Scientist: The target is an Actinokineospora isochorismatase of siderophore biosynthesis.

Target sequence: MTQPVADPYDMSAAAVLPERASSWSCRSDRALLLVHDLPAEIDTECAPLRDLAFNLDQLRETCHELGVPVARSSVRFEGGPGPGEHWLANLSADHFGGLRALLDSFGRDQLLLTGVRAHAACLMSAAGPALAGVQVFCVADAIVDRSLDEHRHSVRAAADHGATPITTGQVIGQLLGVLT

Starting minibinder: MDEEFEEEIRELIEELEAILEEEENEEIKKKLRVFLKFFKRARRYPSRYAEEEFALKKKEMREFFGLYEEEREEEE

In silico complex, binder last:
Amino acid sequence: MTQPVADPYDMSAAAVLPERASSWSCRSDRALLLVHDLPAEIDTECAPLRDLAFNLDQLRETCHELGVPVARSSVRFEGGPGPGEHWLANLSADHFGGLRALLDSFGRDQLLLTGVRAHAACLMSAAGPALAGVQVFCVADAIVDRSLDEHRHSVRAAADHGATPITTGQVIGQLLGVLT
Amino acid sequence: MDEEFEEEIRELIEELEAILEEEENEEIKKKLRVFLKFFKRARRYPSRYAEEEFALKKKEMREFFGLYEEEREEEE
Repeated sequence: MTQPVADPYDMSAAAVLPERASSWSCRSDRALLLVHDLPAEIDTECAPLRDLAFNLDQLRETCHELGVPVARSSVRFEGGPGPGEHWLANLSADHFGGLRALLDSFGRDQLLLTGVRAHAACLMSAAGPALAGVQVFCVADAIVDRSLDEHRHSVRAAADHGATPITTGQVIGQLLGVLT
Repeated sequence: MDEEFEEEIRELIEELEAILEEEENEEIKKKLRVFLKFFKRARRYPSRYAEEEFALKKKEMREFFGLYEEEREEEE
């Protein structure tokens, strides 16, 4: 018997942006999109996963059109990348070297964090030396956690540790060069 | 219930596709394609959240077309 990835909750209620510590904006020539721990097939009966899929399809499509690299990662899974995307196996708090190497290989210093339970990656990338000099953006309406309360906590914790909280709409607008 | 949302989106998509087919300005066509892709995505993943995002995107679209017409009138 499978357990759900998340309790039902509304993305609008979860993706409340805390106060930003910086005025950084993401740019199509600096950014890399990370999609963490996304199942190969999204269970659209799970409300937050359906809303995540809505936002991620837009983000991935925009990134592909603008030449922004897209990487997929997993904590424990040995899957592979989607078409035109990169794969980072075993991404965890202790294993950001592969992500740094990918950022360096594309000359990118902005990281857009999305996906399932991506808060640990957000938190550790913002606080740790492995991604020193990288501007980390937590895309608050493009993550999913176990519950509404954990989702809100994750966004707040990422911001408290130096990540820039942002929405999908703001990311799209900034990457395209328009105001949010 | 969802039938009203689906009907509205379907009609909007059909209208925009017709406009896109006749539009010759490449910058306008690019914007129309962005709006169309968004609306088609909202049909694919229907939810209360998607309905809220759809309403905001419709407003953005109407503002875009309103500003475009004003700029053309000022140039004439």

None of these binders has been made or tested, so all structures and binding effects are predictions.

Binder P46, in a loop, has a backbone hydrogen bond with target R50. Does P46K enhance binding?

Colleague: No, predicted binding is about the same, so the starting design remains the current lead. The bond disappears, but binder K30 and K31 gain contacts that may compensate.

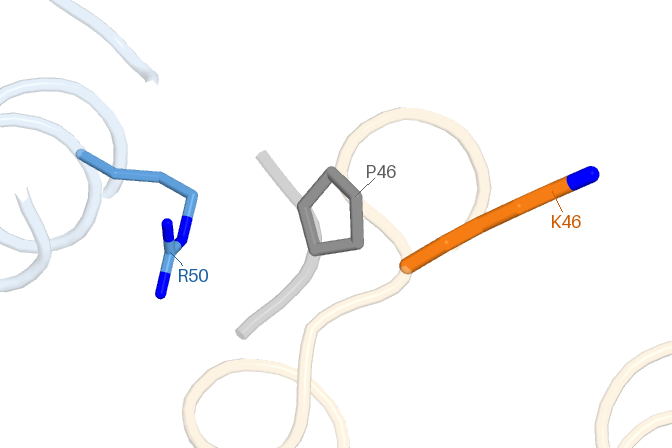
P46K near target R50, with the old side chain gray, the new one orange and the target blue. Only one of the repeated predictions is pictured each time, with dashes for its possible hydrogen bonds; the description keeps to bonds found in a majority of the models.

Scientist: Binder Y45 lies against target T44, R50, A53 and F54 and hydrogen-bonds to D57. How would Y45W change the interaction?

Colleague: It would likely weaken it. No reliable pose emerges; perhaps tryptophan is too bulky here.

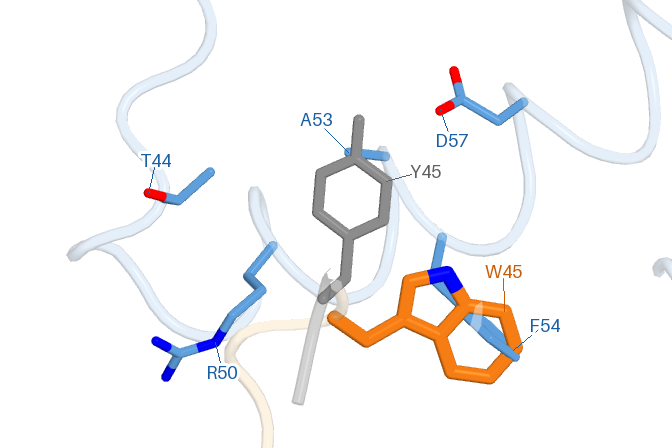
Y45W overlaid on the earlier pose, near target R50, F54 and D57.

Scientist: Would I9V, K37R, Y45H and P46K together hurt the grip? Binder I9 has no lasting contact, while K37 pairs with target E61 and E65.

Colleague: No, they are predicted to improve it, and this becomes the current lead. R37 keeps the salt bridge to target E65, H45 rests on target R50 and F54, and binder K31 reaches target L176. No single mutation can be credited.

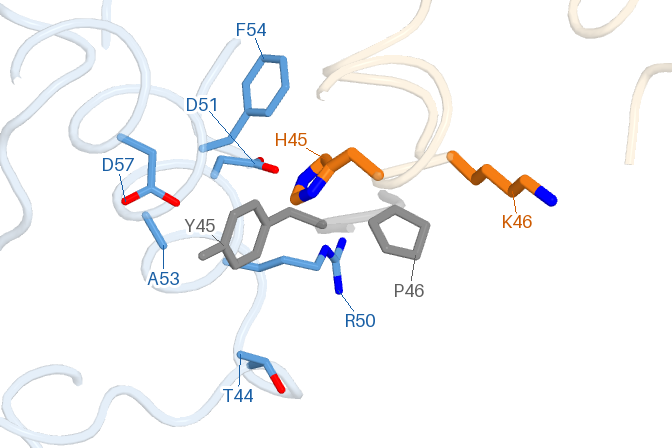
Y45H and P46K near target R50, F54 and D57.

Scientist: Binder K31 and V34 touch target L176, and binder E52 grazes target S12. Does K31S with V34I and E52T enhance binding?

Colleague: No, it reduces predicted binding. I34 stays in contact, but S31 loses lysine's hydrogen bond to the target's L176 backbone, possibly for lack of reach.

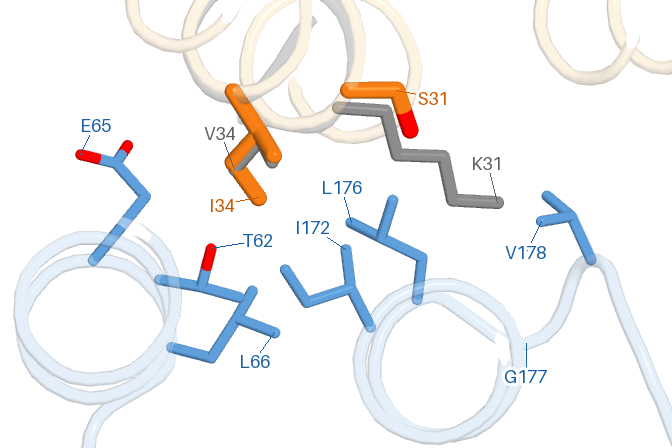
V34I and K31S near target E65, L66 and L176.

Scientist: How would E23L, K40R and E60M change the interaction? Only E60, on helix 3, touches the target, at V178 and L179.

Colleague: They should strengthen it, by prediction, and all are carried forward. M60 keeps those contacts and adds target G173. Methionine plausibly suits this greasy patch better than glutamate, though its effect isn't isolated.

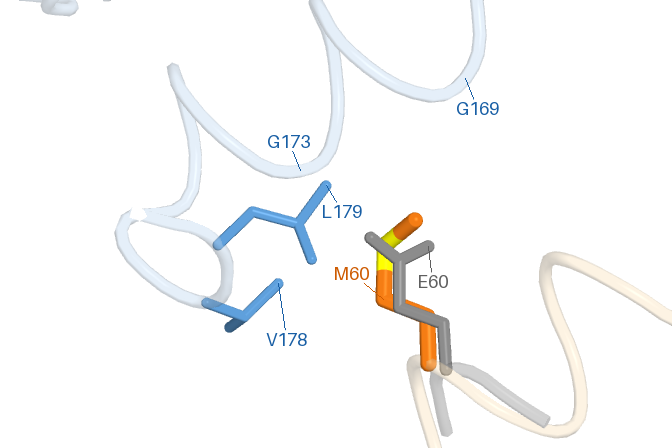
E60M near target G173, V178 and L179.

Scientist: Binder R41, on helix 2, covers target F54 and forms salt bridges with D57 and E61. Would R41E hurt the grip?

Colleague: Yes, modelled binding weakens sharply. E41 still touches target F54 but loses both bridges and sits near D57, which probably repels it.

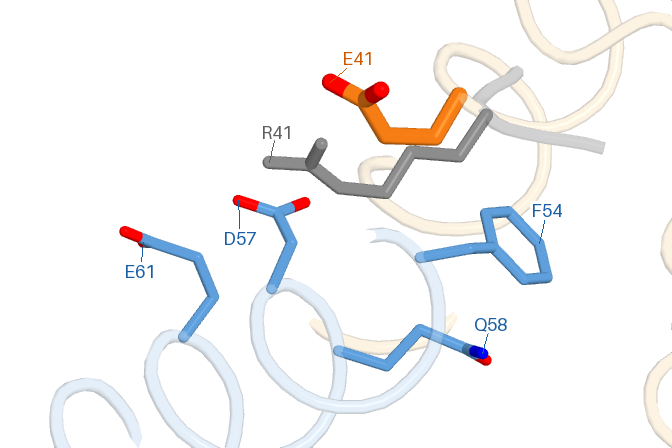
R41E near target F54, D57 and E61.

Scientist: Does R41N, uncharged at the same spot, enhance binding?

Colleague: No, predicted binding falls. N41 touches target F54 and hydrogen-bonds to E61, apparently too little to replace arginine's reach and charge.

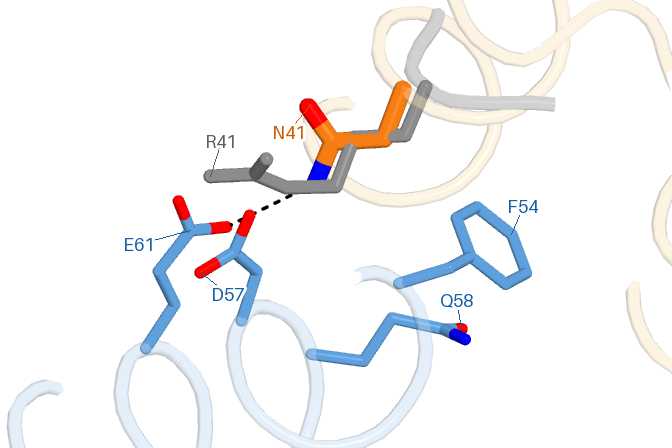
R41N beside target F54 and E61.

Scientist: Binder F35 touches target L176, and binder F38 touches target F54 and Q58. How would F35L, F38H, R41E and E52T change things?

Colleague: They are expected to weaken binding greatly. H38 hydrogen-bonds to target T62, but L35 only brushes target L176, and E41 approaches target E61. R41E, harmful alone, likely contributes.

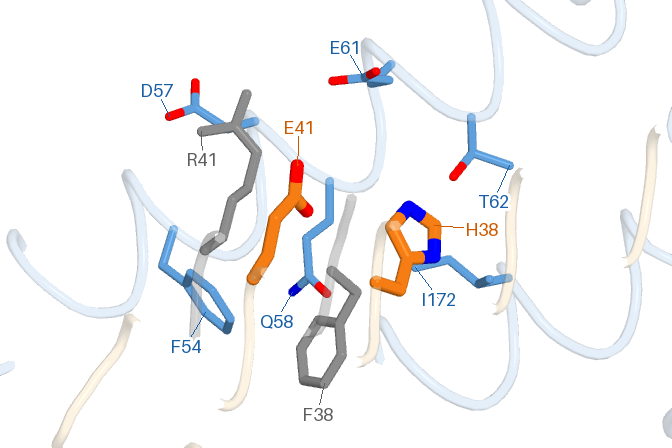
R41E and F38H near target Q58, E61 and T62.

Scientist: Would V34N, F38H, R41Y and M60W hurt the grip? All replace contacting residues, with V34 nestled among target T62, E65 and L176.

Colleague: Yes, the predicted loss is large. Without a dependable pose, the contacts can't explain it.

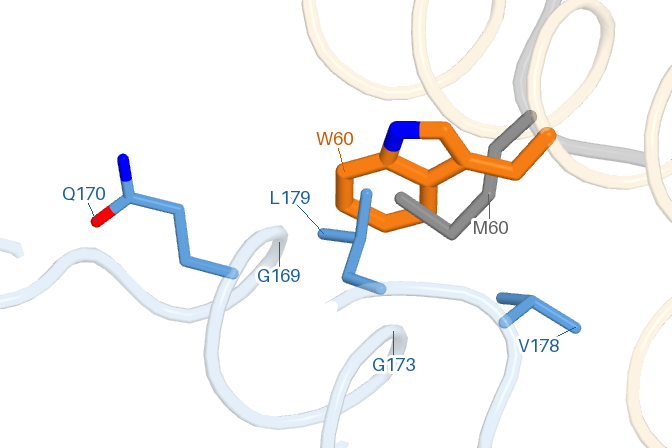
M60W near target G173, V178 and L179.

Scientist: Does R41Y alone, replacing that bridging arginine, enhance binding?

Colleague: No, computed binding declines. Y41 lies on target F54 and hydrogen-bonds to D57, but binder H45 loses target R50 and F54. The ring may displace its neighbor.

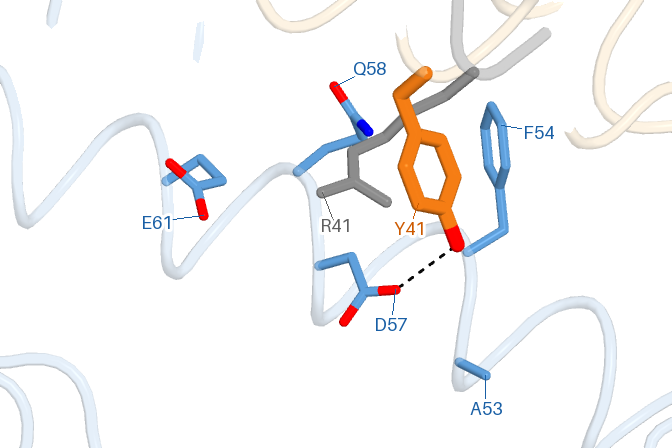
R41Y near target F54, D57 and Q58.

Scientist: Binder R37 pairs with target E65, and binder Y49 touches target M11, D51, F54 and N55. How would K31E, F35N, R37F and Y49F change the interaction?

Colleague: The prediction is far weaker binding, with no trustworthy pose. Phenylalanine can't form a salt bridge, but the cause remains unclear.

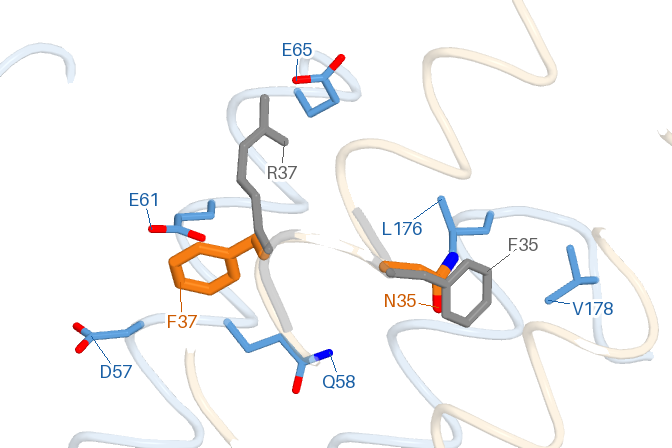
R37F and F35N overlaid on the earlier pose, near target E61, E65 and L176.

Scientist: Binder K30 leans on target E65 and L66, and binder E53 on target F54. Would K30Y, V34N, E53I and M60A hurt the grip?

Colleague: Yes, they weaken it in the prediction. The binder shifts, bringing I53 to target Q58 and I172, while Y30 disengages and A60 loses target V178 and L179. The lost packing probably outweighs the gains.

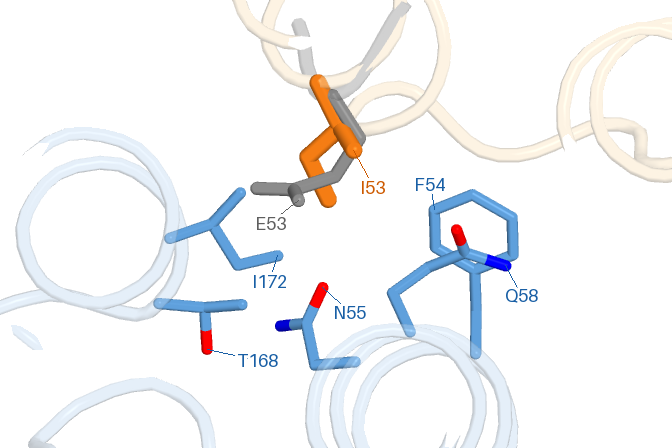
E53I near target Q58 and I172, with the old binder overlaid on the new pose.

Scientist: Does R41M enhance binding, given arginine's bridges to target D57 and E61?

Colleague: No, predicted binding is essentially unaltered, so R41 stays. M41 stretches along target F54, D57, Q58 and E61, while binder R37 picks up the E61 bridge. Together they may make up for the lost charge.

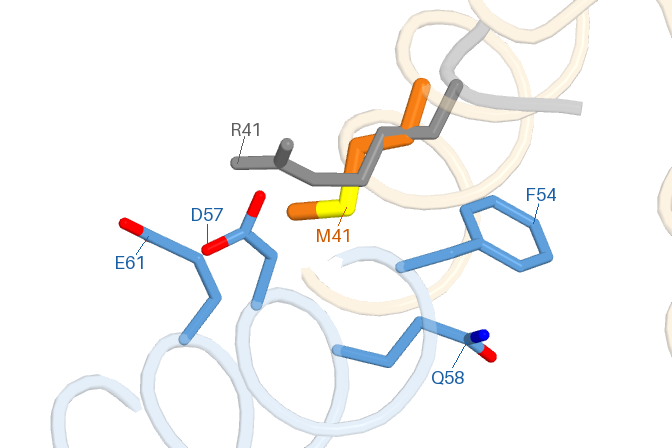
R41M near target F54, D57, Q58 and E61.

Scientist: Binder E63, on helix 3, has no stable target contact. How would E63G change the interaction?

Colleague: It is predicted to strengthen it, and joins the current lead. G63 makes no lasting contact either. Binder R48 gains a salt bridge to target D10, so the effect may be indirect.

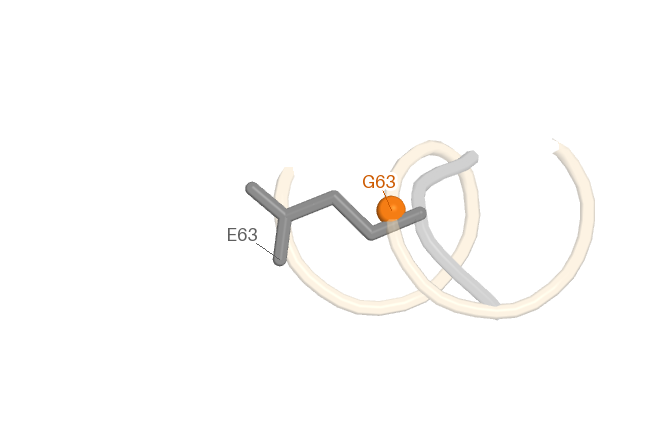
E63G, with no target residue close enough to draw.

Scientist: Binder A42, like R41 and Y49, touches target F54. Would R41N, A42V and Y49L hurt the grip?

Colleague: Yes, modelled binding drops steeply. All three positions lose target F54, and L49 retains only target D51. Uncovering that hydrophobic ring is a plausible cause.

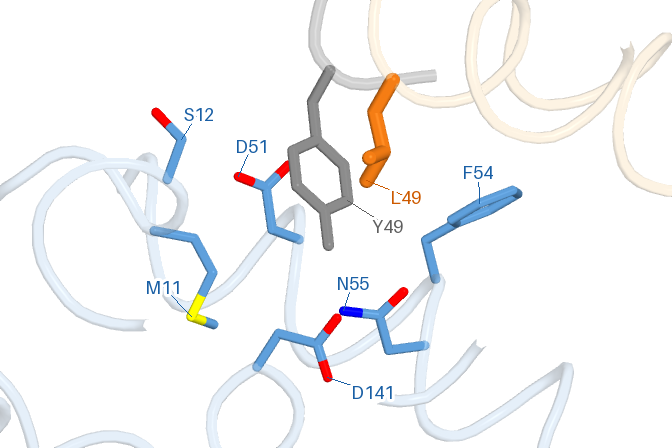
Y49L near target D51, F54 and N55.

Scientist: Binder F38 sits against target F54 and Q58. Does F38Y enhance binding?

Colleague: Yes, predicted binding improves, making this mutant the current lead. The binder repositions, with Y38 on target Q58 and I172. Binder R37 gains a bridge to target E61, and binder H45 a hydrogen bond to target D51. The added hydroxyl shows no hydrogen bond to the target, so the benefit may come from the repositioning.

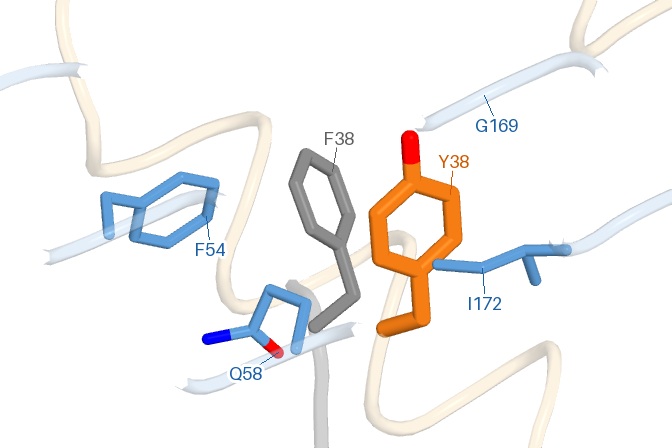
F38Y near target F54, Q58 and I172.

Scientist: How would E26R, R37N, H45Y and R48K change the interaction? Binder R37 and H45 hold those new bonds, while E26 and R48 currently lack stable contacts.

Colleague: They are expected to weaken it greatly. The pose moves, N37 merely grazes target E61 and E65, and Y45 lacks the bond to target D51. Those polar losses probably matter, though the mutations can't be separated.

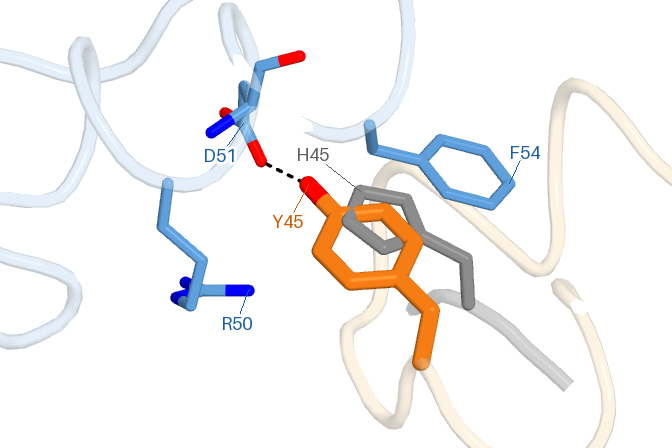
H45Y near target R50, D51 and F54.

Scientist: Would E22K, R41D and E51D hurt the grip? Only R41 contacts the target, now at F54 and E61.

Colleague: No, predicted binding holds about steady, and the current lead stays. D41 is close to target E61, but keeps F54 and hydrogen-bonds to Q58. Binder R37 adds hydrogen bonds to target Q58 and T62, perhaps offsetting the repulsion.

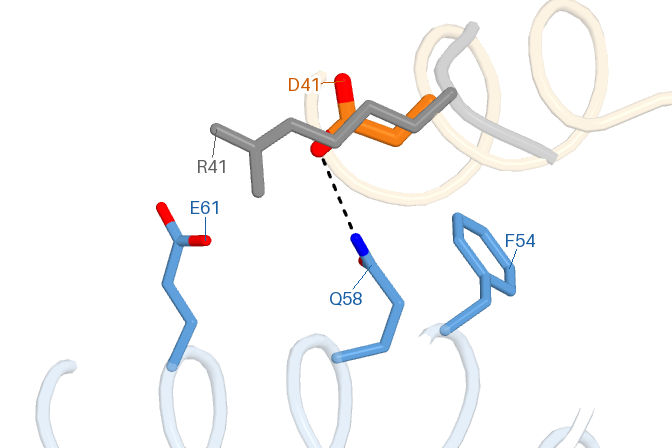
R41D near target F54, Q58 and E61.

Scientist: Which design is best overall?

Colleague: The current lead, predicted to bind far better than the start, carries I9V, E23L, K37R, F38Y, K40R, Y45H, P46K, E60M and E63G.

Its sequence: MDEEFEEEVRELIEELEAILEELENEEIKKKLRVFLRYFRRARRHKSRYAEEEFALKKKMMRGFFGLYEEEREEEE

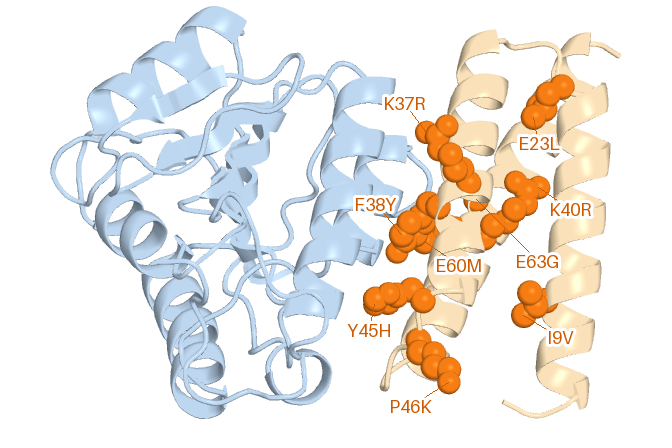
The final complex, with the target pale blue, the binder pale orange and changed side chains as orange spheres.

Scientist: What does this target want from a binder?

Colleague: Along helix 2, the predictions favor a positive residue at 37 facing target E61 and E65, and tyrosine at 38 against target Q58 and I172. Long lysines at 30 and 31, with valine at 34, cover target E65, L66 and L176.

They also favor covering target F54 with binder R41, a small A42 and H45, which also bonds to target D51. On helix 3, hydrophobic L56, M60 and F64 meet the target patch around L176, V178 and L179.

The predictions argue against tryptophan at binder position 45, against glutamate, asparagine or tyrosine at 41, and against combinations that uncover target F54 or strip binder R37's bridges. Position 41 needn't be positive, though: methionine is tolerated, as is aspartate in one combination, both with binder R37 making extra bonds.